# Mutations in a minibinder against a probable nicotinate-nucleotide adenylyltransferase from Oxynema

Target sequence: MQKIGIFGGTFDPVHRGHEILAEAAFSQGQLDLVLWLPDRRPPHPLKASPSAYEHRCKMVELAIADRREFALFCDPNQPSASRSYAINTFLTLCRAYPDTQWSWILGADAFAKLPQWYRVQDLVDACRWLVAPRPVIGDRPQNSPDPTTGLAERVAAEFSRLGQTLHWQILDLPGIPLSSTAIRRSRRQGNWPCEGLADAVRIYIESHNLYRH

Starting binder sequence: MTVYEKLDALLDQMQAVVDNGGSLEAFLALDDQFEEVRDQIFGFPPYDQEDKRYALNDAVWDRMEKAQQ

Predicted complex (target, then binder):
């Protein structure tokens, strides 16, 4: 009935690369909505990152505020961040959004591991799989042969041998040289402001003194 | 070298810093590289998930903390 994409990530912070990916998934997957799901990775007492879950959720909310095609999903009843398997998240989403055709949005590296996901046989037929290829940044032509198609065919063949059909699609994305780690590094080093942040997200980071250390 | 092999190599190097009494500065530099490689892996589940490497990173941090005390 409704077509919804699942876009999970740490978003520490969310940046333009995440927005471009979500936009591509929405358009090319012919979705009605993309749900943004910040993970529940807890801060470690000694680590500077990730920032608190509540901060990451707020930054996503700010980044997508004017976009009707995007919504933030933060399940207040989700158990501790430990032992969060994809199938458990999927079942939670199905209860929140009944009568939905699901598309899972993920990178090529995570997709390569799909046959190894816990209880994946309960999940693989229930979703479409929208695969972001690895970005080619700098040194390679954008139109180089796409190894992601070969990867997807191999993954699909593994499931076909188990009697399951994998419904996959490779997203067409530009290479964008952005990462959350690089943004956090720029902040720590005093190379600020940096490129790739929505203005509201940058202001939020500054106002809450995030990523200074 | 795959993303997963890079993460494994970085975890080994971080463990070696702890084992050899290396500096916090060296450890933090390796962890920054680990986080950069980890940024290349996304999709659900994003955290503790289908891959124990996140838990191993937390464990080596715990060991480094103990070594600093």
């Amino acid at each position: 009935m409704q077509k919804i994409g699942i876009f999970g990530g740490t978003f520490d912070p969310v940046h333009r690369g995440h927005e471009i990916l979500a936009e591509a998934a929405f358009s090319q997957g012919q979705l009605d909505l993309v749900l943004w799901l910040p993970d529940r990775r807890p801060p470690h007492p000694l680590k500077a990152s990730p920032s608190a879950y509540e901060h990451r959720c707020k930054m996503v909310e700010l980044a997508i505020a004017d976009r009707r095609e995007f919504a933030l999903f933060c399940d207040p009843n989700q158990p501790s961040a430990s032992r969060s398997y994809a199938i458990n998240t999927f079942l939670t989403l199905c209860r929140a959004y009944p009568d939905t055709q699901w598309s899972w949005i993920l990178g090529a590296d995570a997709f390569a591991k799909l046959p190894q996901w816990y209880r994946v046989q309960d999940l693989v037929d229930a979703c479409r799989w929208l695969v972001a290829p690895r970005p080619v940044i700098g040194d390679r032509p954008q139109n180089s042969p796409d190894p992601t198609t070969g990867l997807a065919e191999r993954v699909a063949a593994e499931f076909s041998r188990l009697g399951q059909t994998l419904h996959w699609q490779i997203l067409d994305l530009p290479g964008i040289p952005l990462s959350s780690t690089a943004i956090r590094r720029s902040r720590r080093q005093g190379n600020w402001p940096c490129e790739g942040l929505a203005d509201a997200v940058r202001i939020y980071i500054e106002s809450h003194n995030l990523y200074r250390h | 070298m795959t993303v997963y092999e890079k993460l494994d190599a970085l975890l080994d190097q971080m463990q070696a810093v702890v084992d050899n009494g290396g500096s916090l500065e060296a450890f933090l530099a390796l962890d920054d590289q680990f986080e950069e490689v980890r940024d290349q892996i996304f999709g659900f589940p994003p955290y503790d998930q289908e891959d124990k490497r996140y838990a191993l990173n937390d464990a080596v941090w715990d060991r480094m903390e103990k070594a600093q005390q």

All structures and binding effects were predictions, obtained by evaluating modelled interfaces rather than by measurement.

## Round 1: R to Q at position 38, P to E at 45, E to A at 65

Together, these mutations were predicted to stabilize the complex and were carried forward. In the binder's second helix, R38 had lain near the target's R41 and K47, so neutral glutamine plausibly relieved charge repulsion. Loop position 45 left target A86 and only grazed W117, while neighbouring P46 settled against target K113, Q116 and W117. In the third helix, A65 still packed on target L46. No mutation could be credited individually.

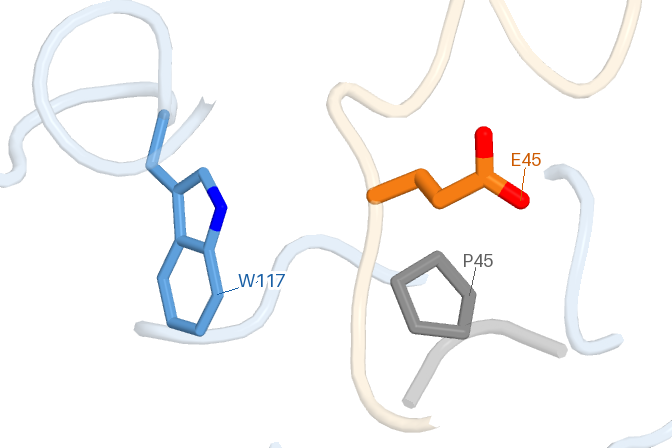
P to E at position 45 near target W117, with the old binder overlaid on the new pose, the old side chain gray, the new one orange and target residues blue. Throughout, dashed lines are the polar contacts of just the one model drawn; the discussion ignores those that don't recur across predictions.

## Round 2: Y to H at position 4, Y to A at 47, W to K at 61

Computed binding fell sharply from the best design so far. In the first helix, H4 preserved the contacts with target D109 and K113. In the third, A47 gave up packing on target R83 and Y85, and K61 touched target P45 and L46 instead of L46 and K47. The binder shifted, losing salt bridges to target R41, R185 and R188, perhaps because the aromatic rings had held it in place.

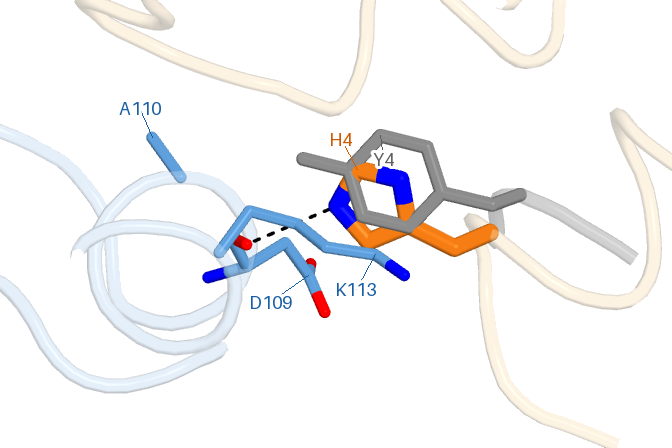
Y to H at position 4, with target D109, A110 and K113.

## Round 3: F to V at position 42

This loop mutation made the binder more likely to bind, by the model, and joined the best design so far. Phenylalanine had packed on target F7, L21, L106, G107 and A132; valine retained only the packing and backbone hydrogen bond with G107. Elsewhere, binder E35 exchanged its salt bridge to target R41 for a hydrogen bond to S49, and binder D48 bonded to target Y85. The smaller side chain may have let the binder seat better.

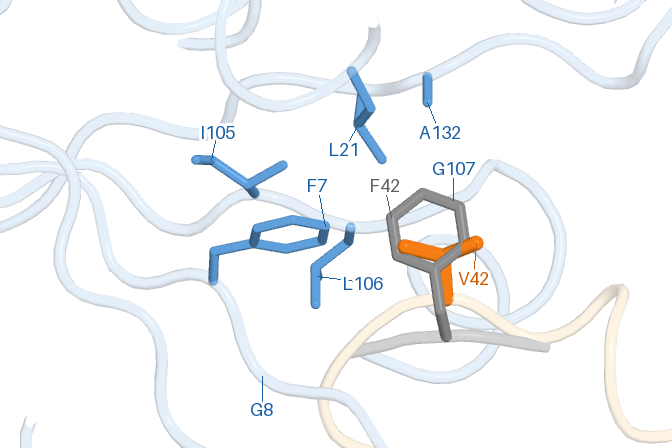
F to V at position 42, with target F7, L21, L106, G107 and A132.

## Round 4: K to R at position 6, D to S at 32, D to A at 39

The model predicted strong destabilization. Position 6, in the first helix, made no lasting contact either way. In the second helix, S32 lost the salt bridges to target R185 and R188, and A39 lost the hydrogen bonds to target S180 and T181. Removing carboxylates that complemented arginines and backbone amides was the likely cost.

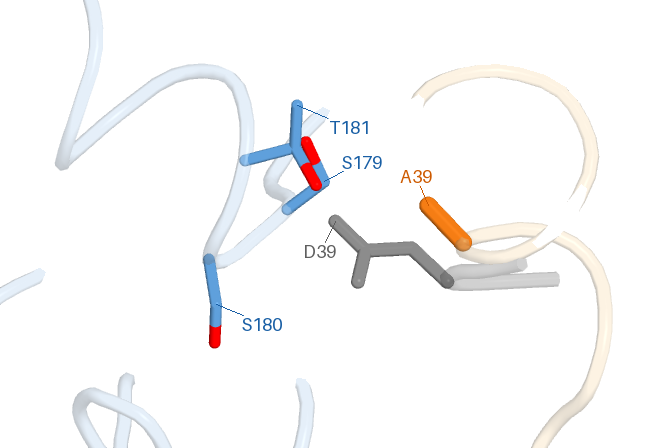
D to A at position 39, with target S179, S180 and T181.

## Round 5: G to N at position 43, F to I at 44, D to I at 51

Computed binding went down steeply. In the binder's loop, N43 gained a hydrogen bond to target W104, but I44 lacked phenylalanine's packing on target A86, T89 and W117. In the third helix, I51 touched target S82 and could not replace the salt bridge to R83. Loop crowding, the missing ring and the missing charge could each have contributed.

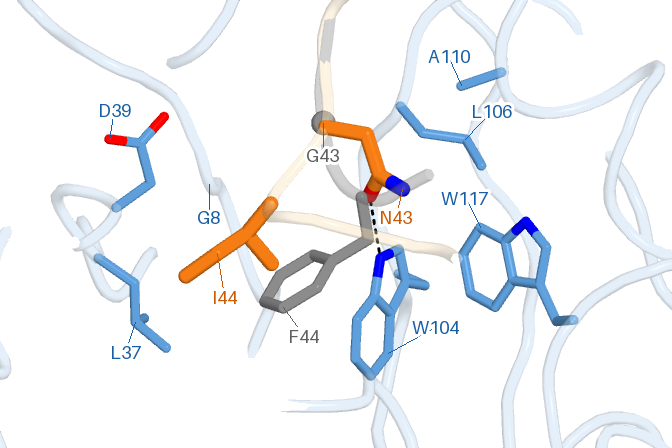
F to I at position 44 and G to N at 43, with target G8, L37, W104, L106 and W117.

## Round 6: Q to Y at position 49

The binder became far less likely to bind, by the model, which could not place it reliably. Early in the third helix, Q49 had hydrogen-bonded to target K113 and Q116. A bulky, rigid ring presumably could not substitute for the flexible amide.

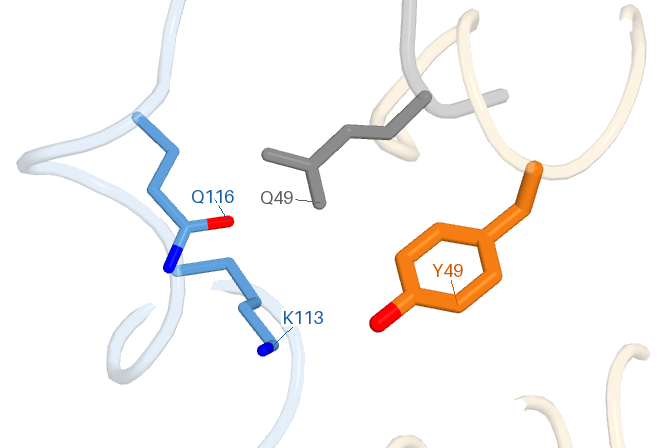
Q to Y at position 49, with target K113 and Q116.

## Round 7: E to D at position 50

Shortening this third-helix side chain was predicted to destabilize the complex severely. Aspartate kept both the packing and the salt bridge with target R83, so local contacts did not explain the loss. Its shorter reach may have displaced nearby binder residues, since P46 left target Q116 and Q49 lost its bond to K113.

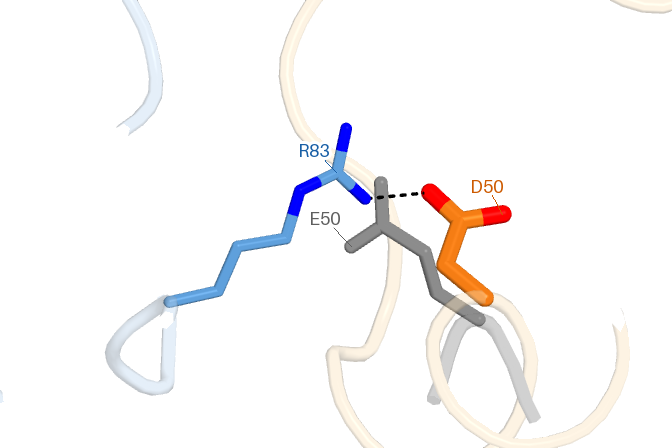
E to D at position 50, with target R83.

## Round 8: P to I at position 46

Computed binding went down. The loop proline had packed on target K113, Q116 and W117, whereas isoleucine lay against R83, and binder Q49 lost its hydrogen bonds to K113 and Q116. Proline's constrained backbone probably helped orient this stretch.

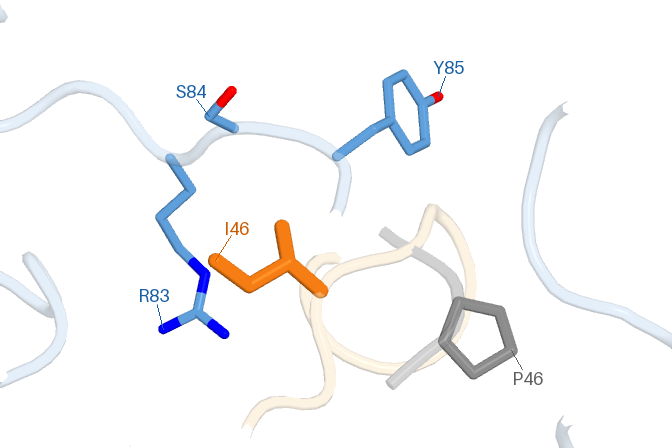
P to I at position 46, with the old binder overlaid on the new pose, near target R83, S84 and Y85.

## Round 9: E to A at position 35, G to R at 43, D to L at 58

A large destabilization was predicted. In the second helix, A35 kept its backbone bond to target T181 but lost the interactions with S49 and R184. Loop residue R43 brought positive charge near target R41, and third-helix L58 touched target H44 without aspartate's salt bridge to K47. All these mutations appeared to worsen the charge match with a basic surface.

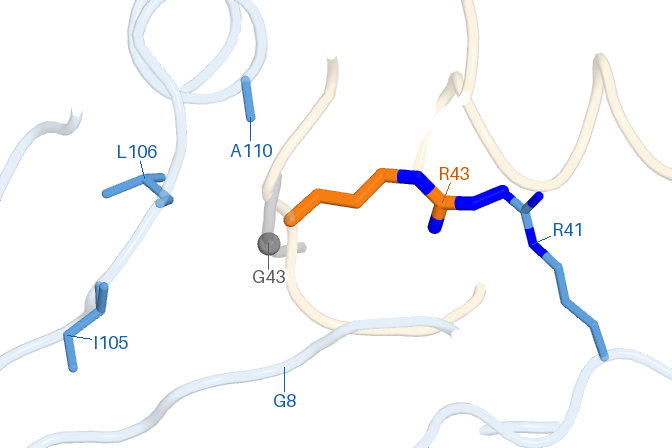
G to R at position 43, with target G8, R41, I105, L106 and A110.

## Round 10: D to N at position 51, A to Y at 55, D to P at 62

These third-helix mutations left the binder much less likely to bind, by the model. N51 lost the salt bridge to target R83, P62 lost the hydrogen bond to target H44, and position 55 still had no steady partner. The binder moved, separating its D32 from target R185 and R188. Proline may also have distorted the helix.

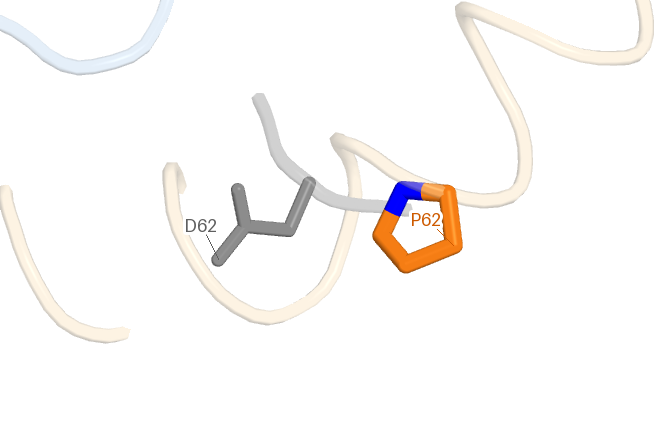
D to P at position 62, with the old binder overlaid on the new pose and no target residue close enough to draw.

## Round 11: G to V at position 43

This mutation alone lowered computed binding greatly. Glycine had brushed target G8, I105 and L106; valine made only glancing contact with G8, L21 and A110, while binder P46 lost its packing on target K113 and Q116. As in the earlier asparagine and arginine variants, the loop may have needed glycine's small size or backbone freedom.

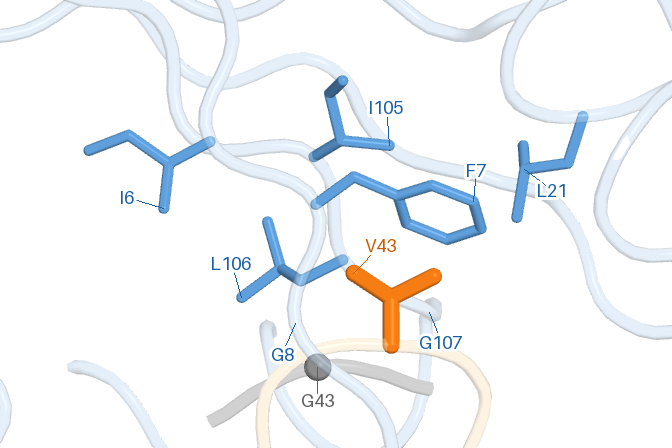
G to V at position 43, with target G8, L21, I105 and L106.

## Round 12: V to P at position 42, E to R at 50, N to E at 57

The complex was predicted to be far less stable, and no dependable binding arrangement emerged. Proline lacks an amide hydrogen and could have disrupted the loop's backbone pairing with target G107. In the third helix, R50 reversed the charge that had faced target R83, while E57 replaced a hydrogen-bond partner of target K47. Their separate effects remained unknown.

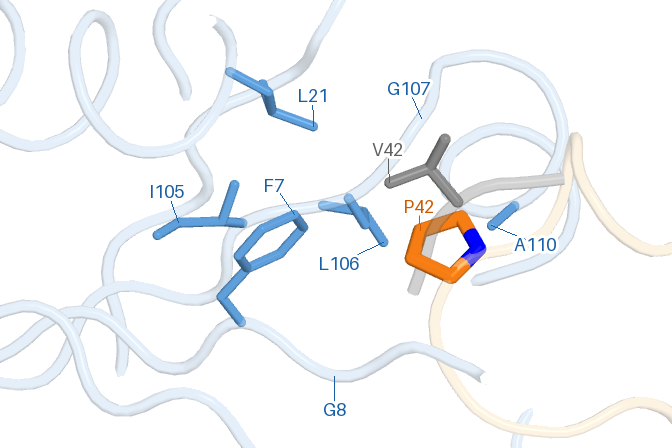
V to P at position 42, with target F7, G8, L106 and G107.

## Round 13: W to I at position 61

Computed binding dropped markedly. Isoleucine still packed on target L46 and K47 and also reached H44, so the local contacts offered little explanation. A broad ring may have supported the third helix better, as more distant contacts, including binder D48 with target Y85, disappeared.

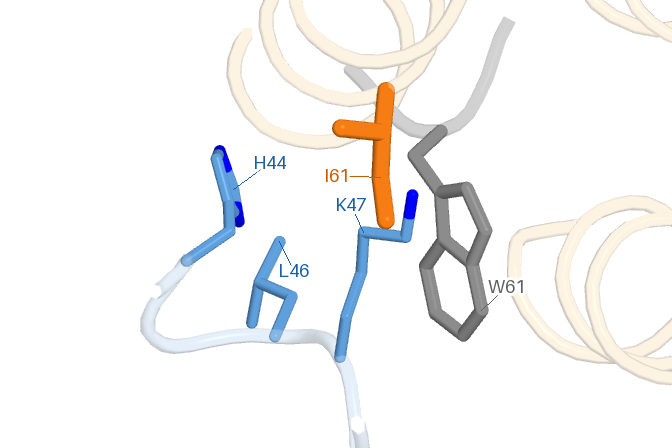
W to I at position 61, with target H44, L46 and K47.

## Round 14: E to S at position 36, P to A at 46, E to W at 50

By the model, binding became much less likely. In the second helix, S36 reduced the salt bridge with target R185 to a hydrogen bond and lost S179 and T181. Loop residue A46 abandoned target K113, Q116 and W117, while W50 touched target P42 instead of pairing with R83. Lost charge and loop rigidity plausibly both mattered.

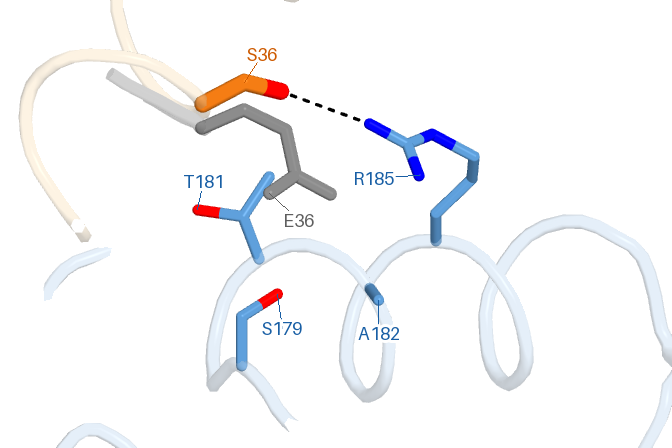
E to S at position 36, with target S179, T181, A182 and R185.

## Round 15: F to Y at position 44, E to H at 50, N to F at 57

The combination was predicted to destabilize the complex substantially. The loop's Y44 added hydrogen bonds to target S84, Y85 and T89, but H50 lost the salt bridge to target R83, and F57 packed on target K47 instead of hydrogen-bonding to it. Any benefit from tyrosine could have been masked by these third-helix losses.

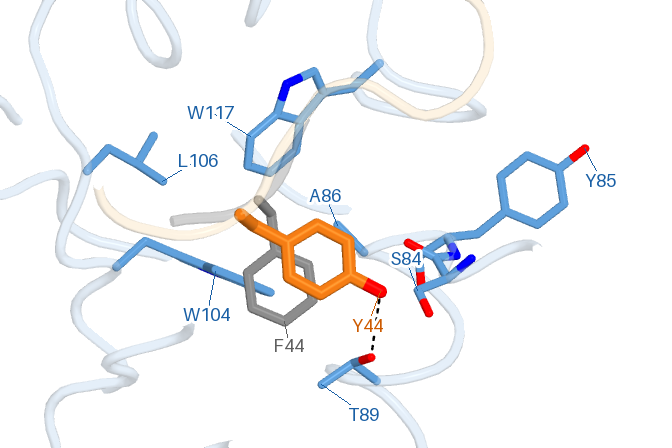
F to Y at position 44, with target S84, Y85, A86, T89, W104 and W117.

## Round 16: W to F at position 61

Computed binding was essentially unchanged, and tryptophan was retained. Phenylalanine packed on target K47 but no longer on L46. Set beside the lysine and isoleucine variants, this suggested that an aromatic ring mattered more than contact with L46.

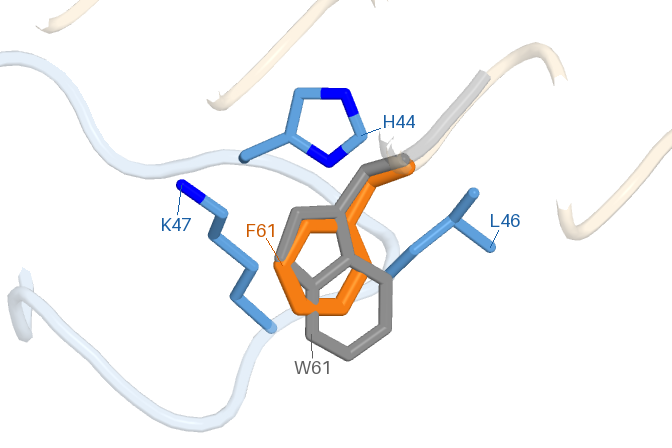
W to F at position 61, with target H44, L46 and K47.

## The final design

The best design overall came from round 3 and carried R to Q at position 38, F to V at 42, P to E at 45 and E to A at 65. Its interface was modelled with confidence, and its computed binding was far above that of the starting binder.

Final binder sequence: MTVYEKLDALLDQMQAVVDNGGSLEAFLALDDQFEEVQDQIVGFEPYDQEDKRYALNDAVWDRMAKAQQ

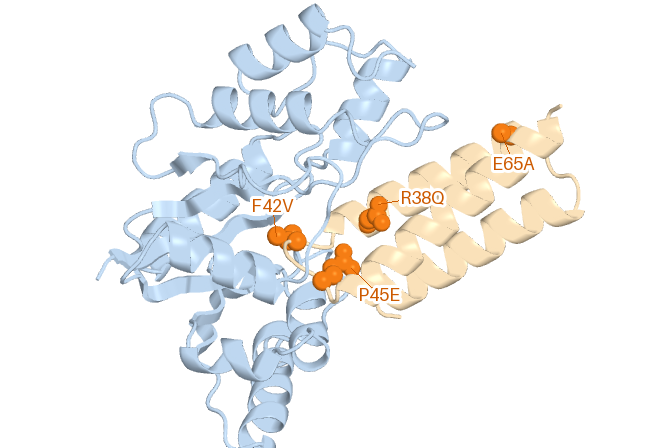
The final complex, with the target pale blue, the binder pale orange and side chains that differ from the start as orange spheres.

## What the predictions favored

The predictions favored an acidic binder face against this basic target. Binder D32, E35, E36 and D39 engaged the target's S179 to R188 segment, E50 and D51 paired with R83, and D58 with K47. Most were mutated only in combination, leaving their individual importance uncertain, but position 50 preferred glutamate even over aspartate.

In the binder's loop, the model favored valine over phenylalanine at 42, backbone-bonded to target G107, along with glycine at 43 and proline at 46. F44 supplied aromatic packing on target W104 and W117. The third helix did best with glutamine at 49, facing target K113 and Q116, and an aromatic ring at 61, against K47. The changes to avoid were stripping the acidic residues, placing positive charge near target R41 or R83, and adding bulk at binder positions 43 or 49.